The starting design is a 118-residue nanobody (VHH) directed at a lipid/polyisoprenoid-binding YceI-like domain-containing protein from unclassified Gemmatimonadota.

Target sequence: MMDEVTRLRLDARSLGVEFIAWLGPFPVRGRFDDVRGTLVLAGTDIARTTLEVVVAAESLSTGLAARDRHLRGPSFLDARRHPFISFTSRRVQRDDGELRVAGTLLLRGRSCDVVSTCPVSRLDDAERSGHVSLRGRIDVPIREYGIAIPRGIDRLNPIFLVVGRRVRVHVSLVVPATLLRPMLLPAPAR

Starting nanobody: EVQLVESGGGLVQPGGSLRLSCAASDYSVILLIVGWYRQAPGKGREFVAAIGYLGTTFYADSVKGRFTISRDNSKNTVYLQMNSLRAEDTAVYYCAAYTDRRGAYDYWGQGTQVTVSS

This is the structural model for those sequences.
């Protein structure tokens, strides 16, 4: 029997991409304002679900225009040469109270495997609105994408950001509960 | 190794339309992220549009609403439909691809010339 497949196109109204980078112990928060995605659901089997998320590198915002221009530049995102960043899932597994999503991240023209985790234990609150809100986390090892932060960056510029070896990315997704409830919520208790 | 061949370029008047094709060989197009880039004389290469593994499309602001990227899996080909063409769209158009393999980088076609002139 062929399973029913549902394909949803997503944009910033239902899909968000935010990140945290660290300058030493100090967090710097940002987001990508231009985001697109596609969610593919195959029947009730969460393991056959796939997700693609694409963001415009130039839509990066951390709340400081000079820092944003620097982060879009050749030493970091290199947005002119690499205008989009994308994630595509390959495997989704449900492990008790969370989803584990393995996939490929294309960043700065390089592709590497990453794993995202997404808690599902708080779905009752999100379901009250008729929508399910999911938030996945990815820790991105930026050096594997050719992003190096040289110690020789001169200037007392407030955009001097010493990003550690990782950037934490949160991907949020809001979809109608009727599409996800059969896959994510347990059957009613007896 | 992916091979990409562009076609469909030519001379067109302002306001006209062209459809570019990017035929892939030696690799299935559904396993690629495919993008279109352009380079005008004396300028750097500029992003135009991309289509992802699951069909997610993304466009540069300068072409939104005028250009449409699409994929035909049966022909292993990605298309760029260009409508309402303007003189500033004149460039050599290249298609490029990323594979799903770790460590794979851009693959580029040889380019096709688009000239918008009255």
């Amino acid at each position: 029997m062929m399973d029913e497949v549902t394909r949803l196109r997503l944009d910033a109204r239902s899909l968000g991409v935010e990140f945290i980078a660290w300058l030493g112990p100090f967090p710097v928060r940002g987001r990508f304002d231009d985001v697109r995605g596609t969610l593919v659901l195959a029947g009730t089997d969460i393991a056959r679900t796939t997700l693609e998320v694409v963001v415009a590198a130039e839509s990066l915002s951390t709340g400081l225009a000079a820092r944003d221009r620097h982060l879009r530049g050749p030493s970091f995102l290199d947005a002119r040469r690499h205008p989009f960043i994308s994630f595509t899932s390959r495997r989704v597994q449900r492990d008790d109270g969370e989803l584990r999503v393995a996939g490929t991240l294309l960043l700065r023209g390089r592709s590497c495997d990453v794993v995202s985790t997404c808690p599902v234990s708080r779905l009752d609150d999100a379901e009250r609105s008729g929508h399910v809100s999911l938030r996945g986390r990815i820790d991105v090892p930026i050096r594997e994408y050719g992003i190096a932060i040289p110690r020789g960056i001169d200037r007392l510029n407030p955009i001097f950001l010493v990003v550690g070896r990782r950037v934490r990315v949160h991907v949020s997704l809001v979809v109608p509960a009727t599409l996800l409830r059969p896959m994510l919520l347990p059957a009613p208790a007896r | 190794e992916v091979q990409l061949v562009e076609s469909g370029g030519g001379l067109v008047q302002p306001g006209g339309s062209l459809r570019l094709s990017c035929a892939a060989s030696d690799y299935s197009v559904i396993l690629l992220i495919v993008g279109w880039y352009r380079q005008a004389p004396g300028k750097g290469r500029e992003f135009v549009a991309a289509i992802g593994y699951l069909g997610t499309t993304f466009y540069a602001d300068s072409v939104k609403g005028r250009f449409t990227i699409s994929r035909d899996n049966s022909k292993n080909t990605v298309y760029l439909q260009m409508n309402s063409l303007r003189a500033e769209d004149t460039a050599v158009y290249y298609c490029a691809a990323y594979t799903d393999r770790r460590g794979a980088y851009d693959y580029w076609g040889q380019g096709t010339q688009v000239t918008v002139s009255s």

All structures and binding outcomes here are computed predictions, and none comes from an assay. Residues are numbered sequentially along each chain, not by an antibody scheme.

The nanobody sits mostly against the target's β-strands. In CDR2, Y53, L54 and T56 hydrogen-bond through their backbones to target E52, while F58 lies against target D34, V54, A56 and F84. The target's F84 also meets binder I33, F47, A50 and Y98, and CDR3 reaches across to target S111. Each mutant carries one edit to the parent, meaning the best design so far.

## F58L

With F58L on the binder, predicted affinity falls sharply relative to the parent. The phenylalanine covers target D34, V54, A56 and F84, whereas the leucine mutant has no reliable pose. Leucine is also hydrophobic, so this patch probably needs the breadth of an aromatic ring.

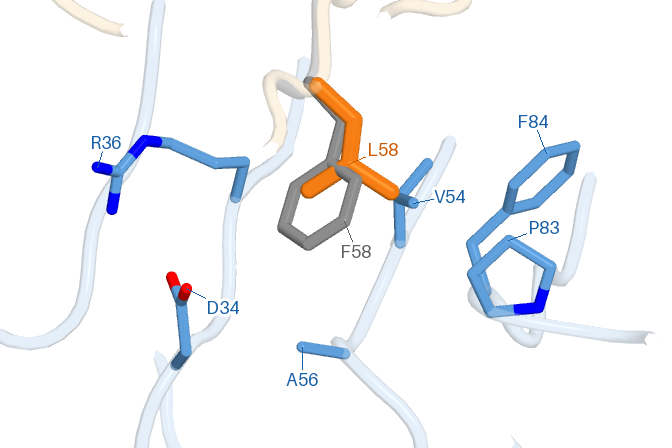
F58L laid onto the parent's pose near target D34, V54, A56 and F84, with the old side chain gray, the new one orange and target residues blue. Only one of the repeated predictions is pictured each time, with dashes for its possible hydrogen bonds; some don't hold up in repeat predictions, and the text doesn't count them.

## Y98V

Predicted affinity following Y98V turns out much lower. The CDR3 tyrosine rests against target F84, L106 and G109, and with valine the complex cannot be modelled with confidence. A short, branched side chain is probably unable to span those residues.

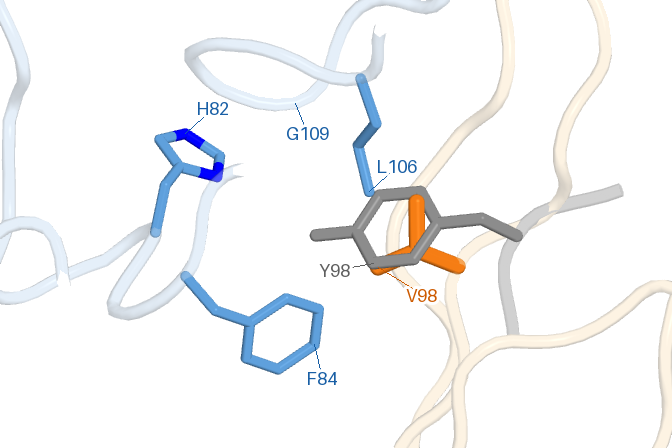
Y98V with target H82, F84, L106 and G109.

## Y53W

After Y53W, the binder is expected to hold the target far more loosely than the parent does. The tyrosine leans on target T88 while its backbone bonds to E52. Tryptophan yields no dependable pose, perhaps because its larger ring crowds CDR2 away from the strand.

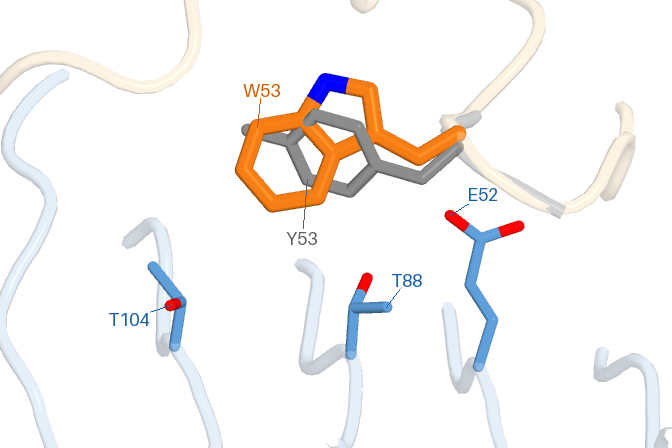
Y53W with target E52, T88 and T104.

## T57S

With T57S installed, the nanobody is predicted to be a better binder. Threonine and serine both only graze target R36, so the contacts do not explain the gain. This mutant becomes the parent.

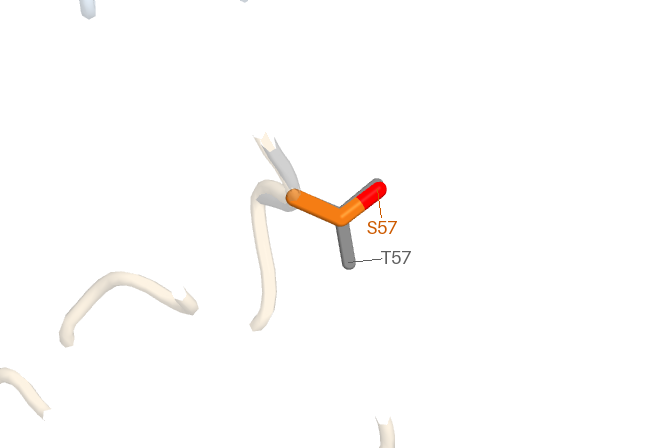
T57S, with no target residue close enough to draw.

## Y53N

Grafting Y53N onto the parent greatly improves its modelled grip. Asparagine gives up the packing on target T88 but keeps the backbone bond to E52. Binder I33 gains contacts with target V54, S86 and L106, while binder F47, F58 and D61 move away from target P83, A56 and D34, respectively, the last easing a like-charge pairing.

Together with the tryptophan result, this suggests that a smaller residue at 53 lets the nanobody settle better. The parent now carries T57S/Y53N.

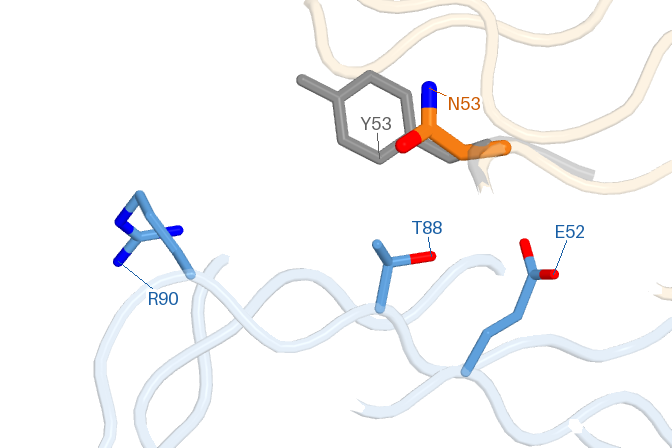
Y53N with target E52, T88 and R90.

## F58Y

F58Y leaves predicted affinity roughly matched to the parent. Tyrosine keeps the ring's contacts with target R36, V54 and F84, adds one with D34, and hydrogen-bonds to the backbones of D34 and V54. Those bonds may only repay the cost of taking a hydroxyl out of water. The parent keeps F58.

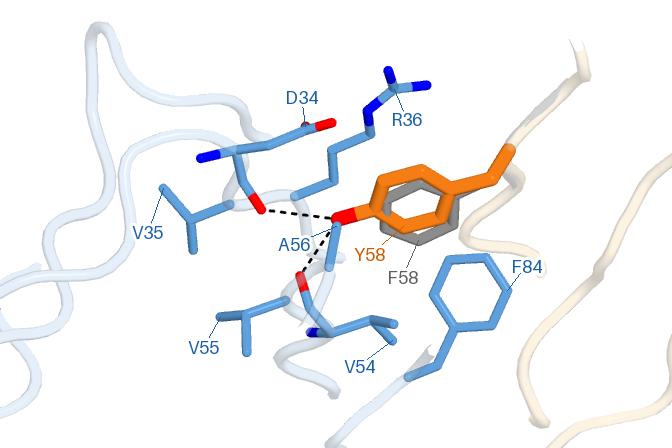
F58Y with target D34, R36, V54 and F84.

## R101P

Computed affinity following R101P is lower, and the edit is dropped. The arginine's backbone bonds to target S111, which proline merely brushes. Also lost are the backbone bonds from binder T99 to target S111 and from binder L54 to target R9, along with binder I33's contact with target V54. Proline's rigid ring may reshape CDR3 enough to disturb the wider fit.

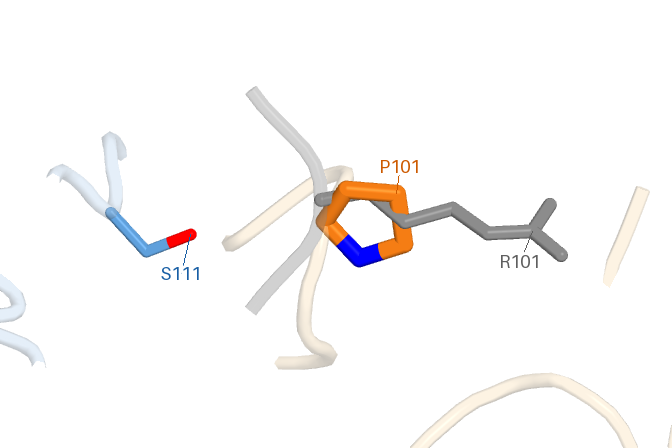
R101P with target S111.

## I33N

After I33N, the predicted hold on the target is much looser. Isoleucine in CDR1 sits against target V54, S86 and L106, whereas asparagine hydrogen-bonds to S86 and keeps L106 but loses V54. Despite a few new contacts elsewhere, binder Y98 loses its bonds to target R81 and H82, and binder G55 its bond to target E52. A polar amide seems poorly suited to this largely hydrophobic spot, and I33 stays.

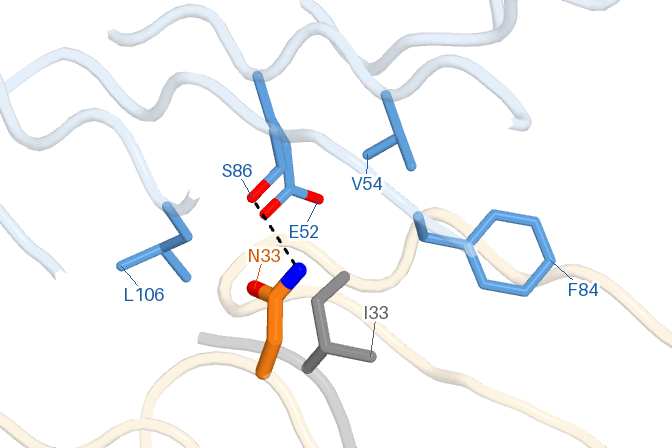
I33N with target V54, F84, S86 and L106.

## F58W

With F58W installed, the nanobody is predicted to be about equivalent to the parent, which stays in place. Tryptophan retains target R36, V54 and F84 and extends to D34 and V55, and binder N53 now touches target T88. In exchange, CDR2 loses backbone bonds to target R9 and E52 and some packing on E52. All three aromatic rings appear to serve here.

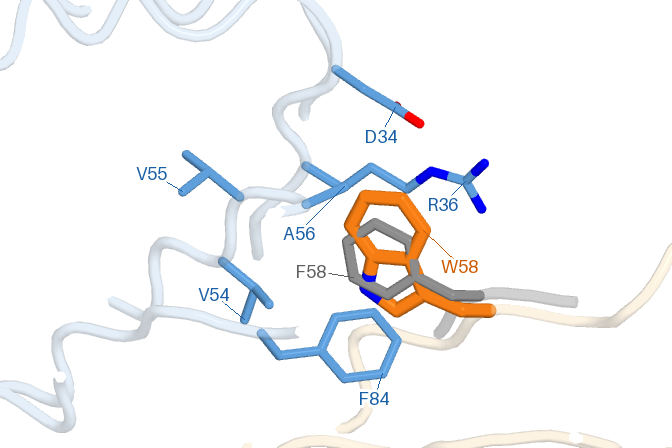
F58W with target D34, R36, V54, V55 and F84.

## T99H

Grafting T99H onto the parent leaves its modelled grip essentially unchanged. Both residues bond to target S111 through the backbone, which probably explains why the side chain matters little. T99 is retained.

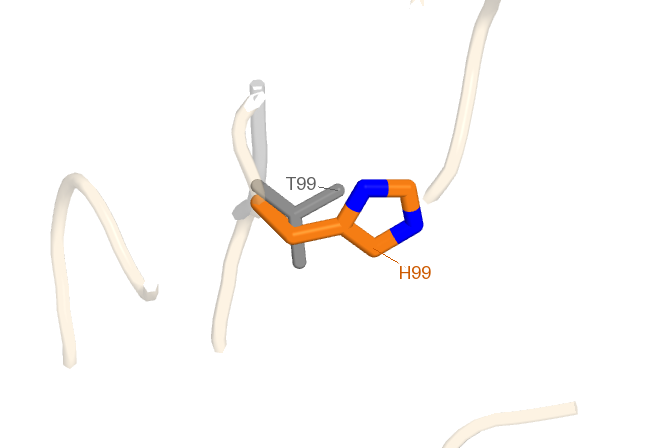
T99H, with no target residue near enough to show.

## S57D

S57D gives about the same predicted affinity as the parent and is not adopted. Aspartate keeps serine's backbone bond to target R36 and adds a salt bridge to R9. Binder Y105 gains a bond to target R110, but binder L54 loses its backbone bond to target R9. These changes may offset one another, and surface salt bridges often contribute little.

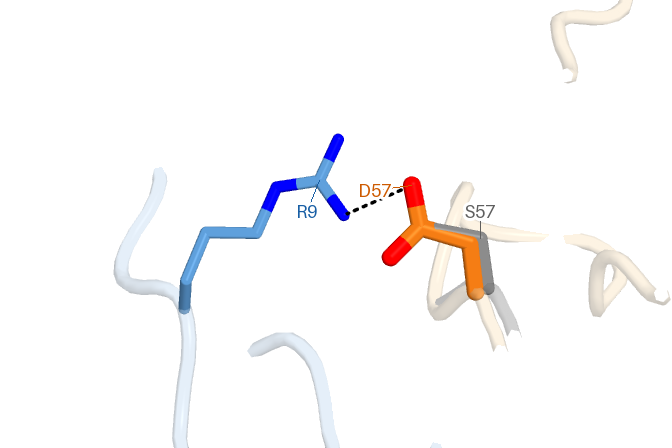
S57D with target R9.

## T56S

Predicted affinity following T56S turns out nearly unchanged. Serine preserves threonine's hydrogen bonds to target T38 and E52 and its packing on R36 and G37, losing only the packing on E52 and V54. The hydroxyl therefore seems more useful than the methyl group. The parent keeps T56.

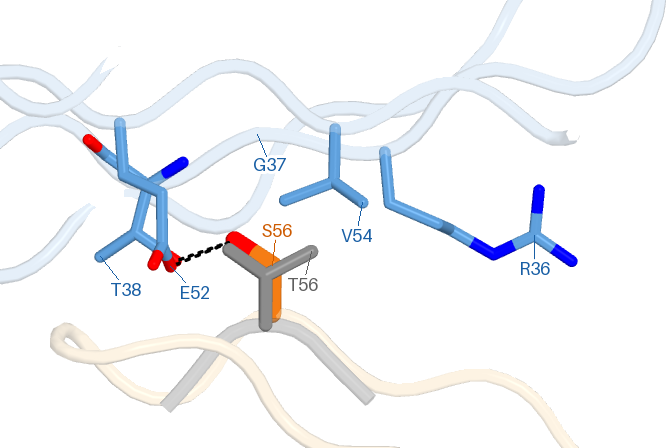
T56S with target R36, G37, T38, E52 and V54.

## L54W

After L54W, the binder is expected to hold on about as tightly as the parent does. Leucine lies across target T38, T50, L51 and E52. Tryptophan trades L51 for V40 and keeps the backbone bond to E52, though not the one to R9. The site apparently has room for a larger hydrophobic group without rewarding it, and L54 remains.

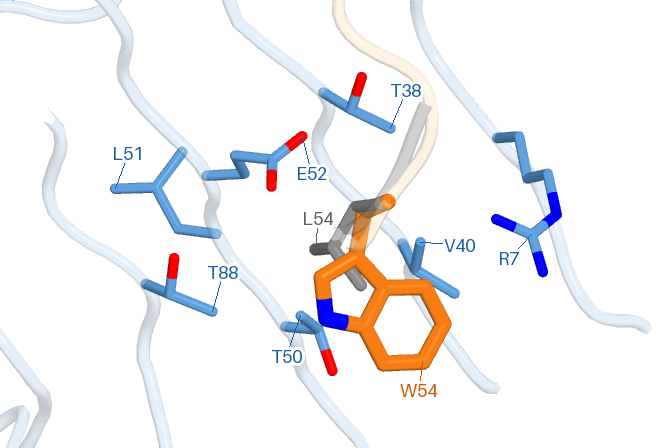
L54W with target T38, V40, T50, L51 and E52.

## R102T

With R102T installed, the nanobody is modelled as a comparable binder, so the parent stands. Arginine only skims target S111 and C112, and threonine skims S111 alone. Binder R101 loses its backbone bond to target S111 at no evident cost, suggesting that this bond is dispensable.

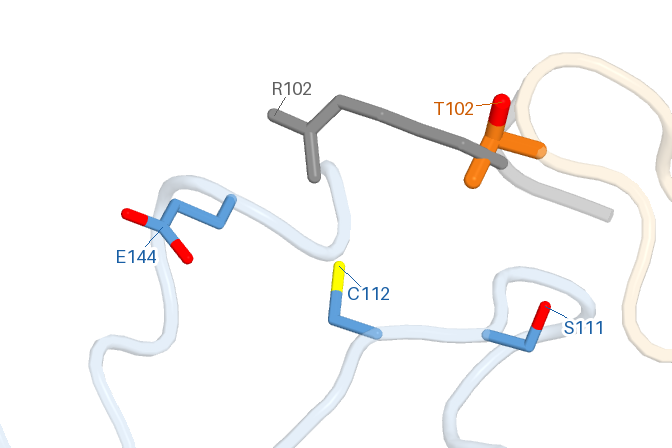
R102T with target S111, C112 and E144.

## S57G

Grafting S57G onto the parent makes little difference to its predicted grip. Serine's backbone bond to target R36 fades to a glancing contact with glycine. Neither that bond nor the serine side chain appears essential, though S57 is kept.

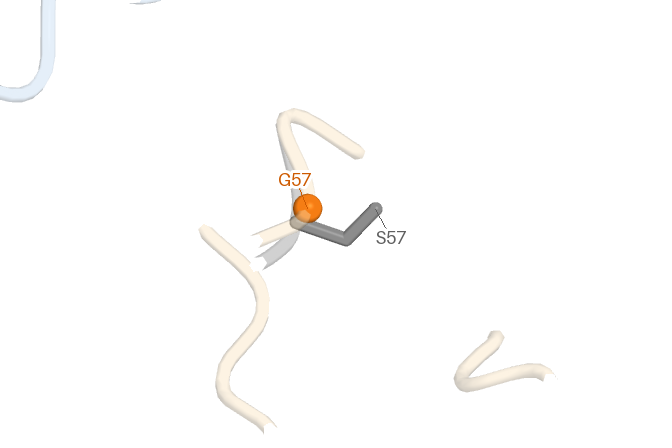
S57G, with no target residue within drawing distance.

## L54E

With L54E on the binder, predicted affinity drops steeply, and the edit is discarded. Leucine's contacts with target T38, T50, L51 and E52 give way to a model with no trustworthy pose. Glutamate would replace hydrophobic packing with a negative charge beside target E52, which plausibly explains why it fares so differently from tryptophan.

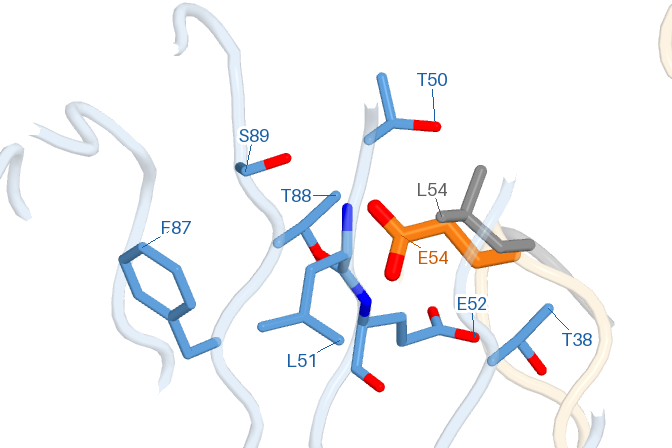
L54E laid onto the parent's pose near target T38, T50, L51 and E52.

## Y105T

Predicted affinity following Y105T turns out higher. Tyrosine just touches target G109, and threonine lightly touches R81, H82 and G109, while binder R101 loses its backbone bond to target S111. These faint contacts do not account for the gain. The edit is carried forward.

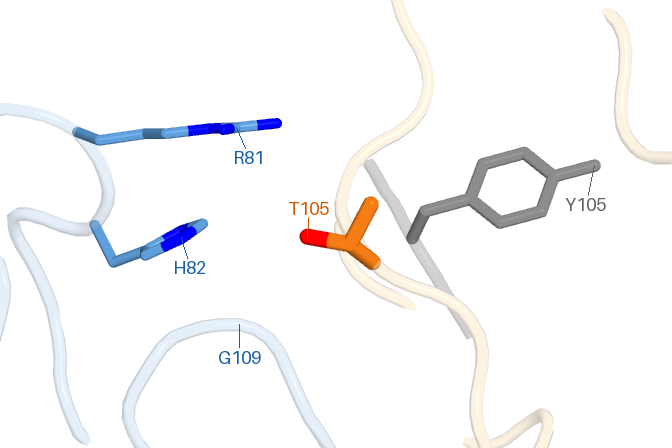
Y105T with target R81, H82 and G109.

## What the target wants

The best design is Y53N/T57S/Y105T. It has a confidently modelled interface and is predicted to bind far better than the starting nanobody, with Y53N providing the largest step.

Final sequence: EVQLVESGGGLVQPGGSLRLSCAASDYSVILLIVGWYRQAPGKGREFVAAIGNLGTSFYADSVKGRFTISRDNSKNTVYLQMNSLRAEDTAVYYCAAYTDRRGATDYWGQGTQVTVSS

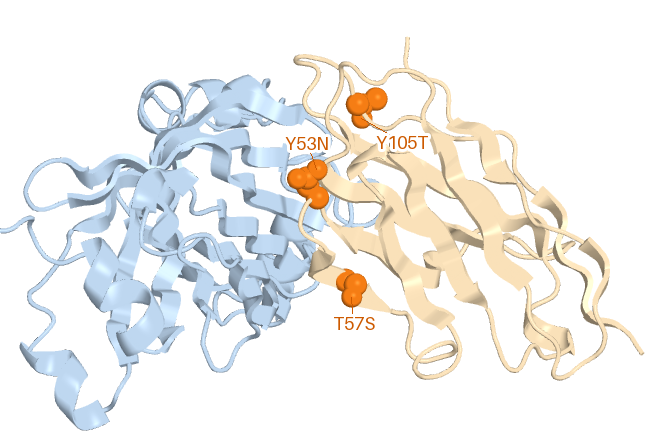
The final complex, with the target pale blue, the binder pale orange and the side chains that differ from the start as orange spheres.

The predictions favor covering the target's hydrophobic patch at V54, F84 and L106. That calls for a nonpolar residue such as isoleucine at binder position 33 and an aromatic at 58, where phenylalanine, tyrosine and tryptophan perform similarly. They also favor tyrosine at 98, which packs against target H82, L106 and G109 and hydrogen-bonds to R81 and H82.

CDR2 is the other modelled anchor, with backbone bonds from positions 53 through 56 to target E52. It does best with asparagine rather than a large ring at 53, a hydrophobic residue at 54, and threonine or serine at 56 to bond with target T38 and E52. Serine at 57 and threonine at 105 are favored for reasons the contacts leave unclear, although aspartate or glycine does about as well at 57. Positions 99 and 102 tolerate the substitutions tried.

The predictions argue against shrinking 58 or 98 to an aliphatic side chain, enlarging 53, or placing a polar amide at 33, a negative charge at 54 or proline at 101. Extra hydrogen bonds or a salt bridge do not by themselves raise predicted affinity.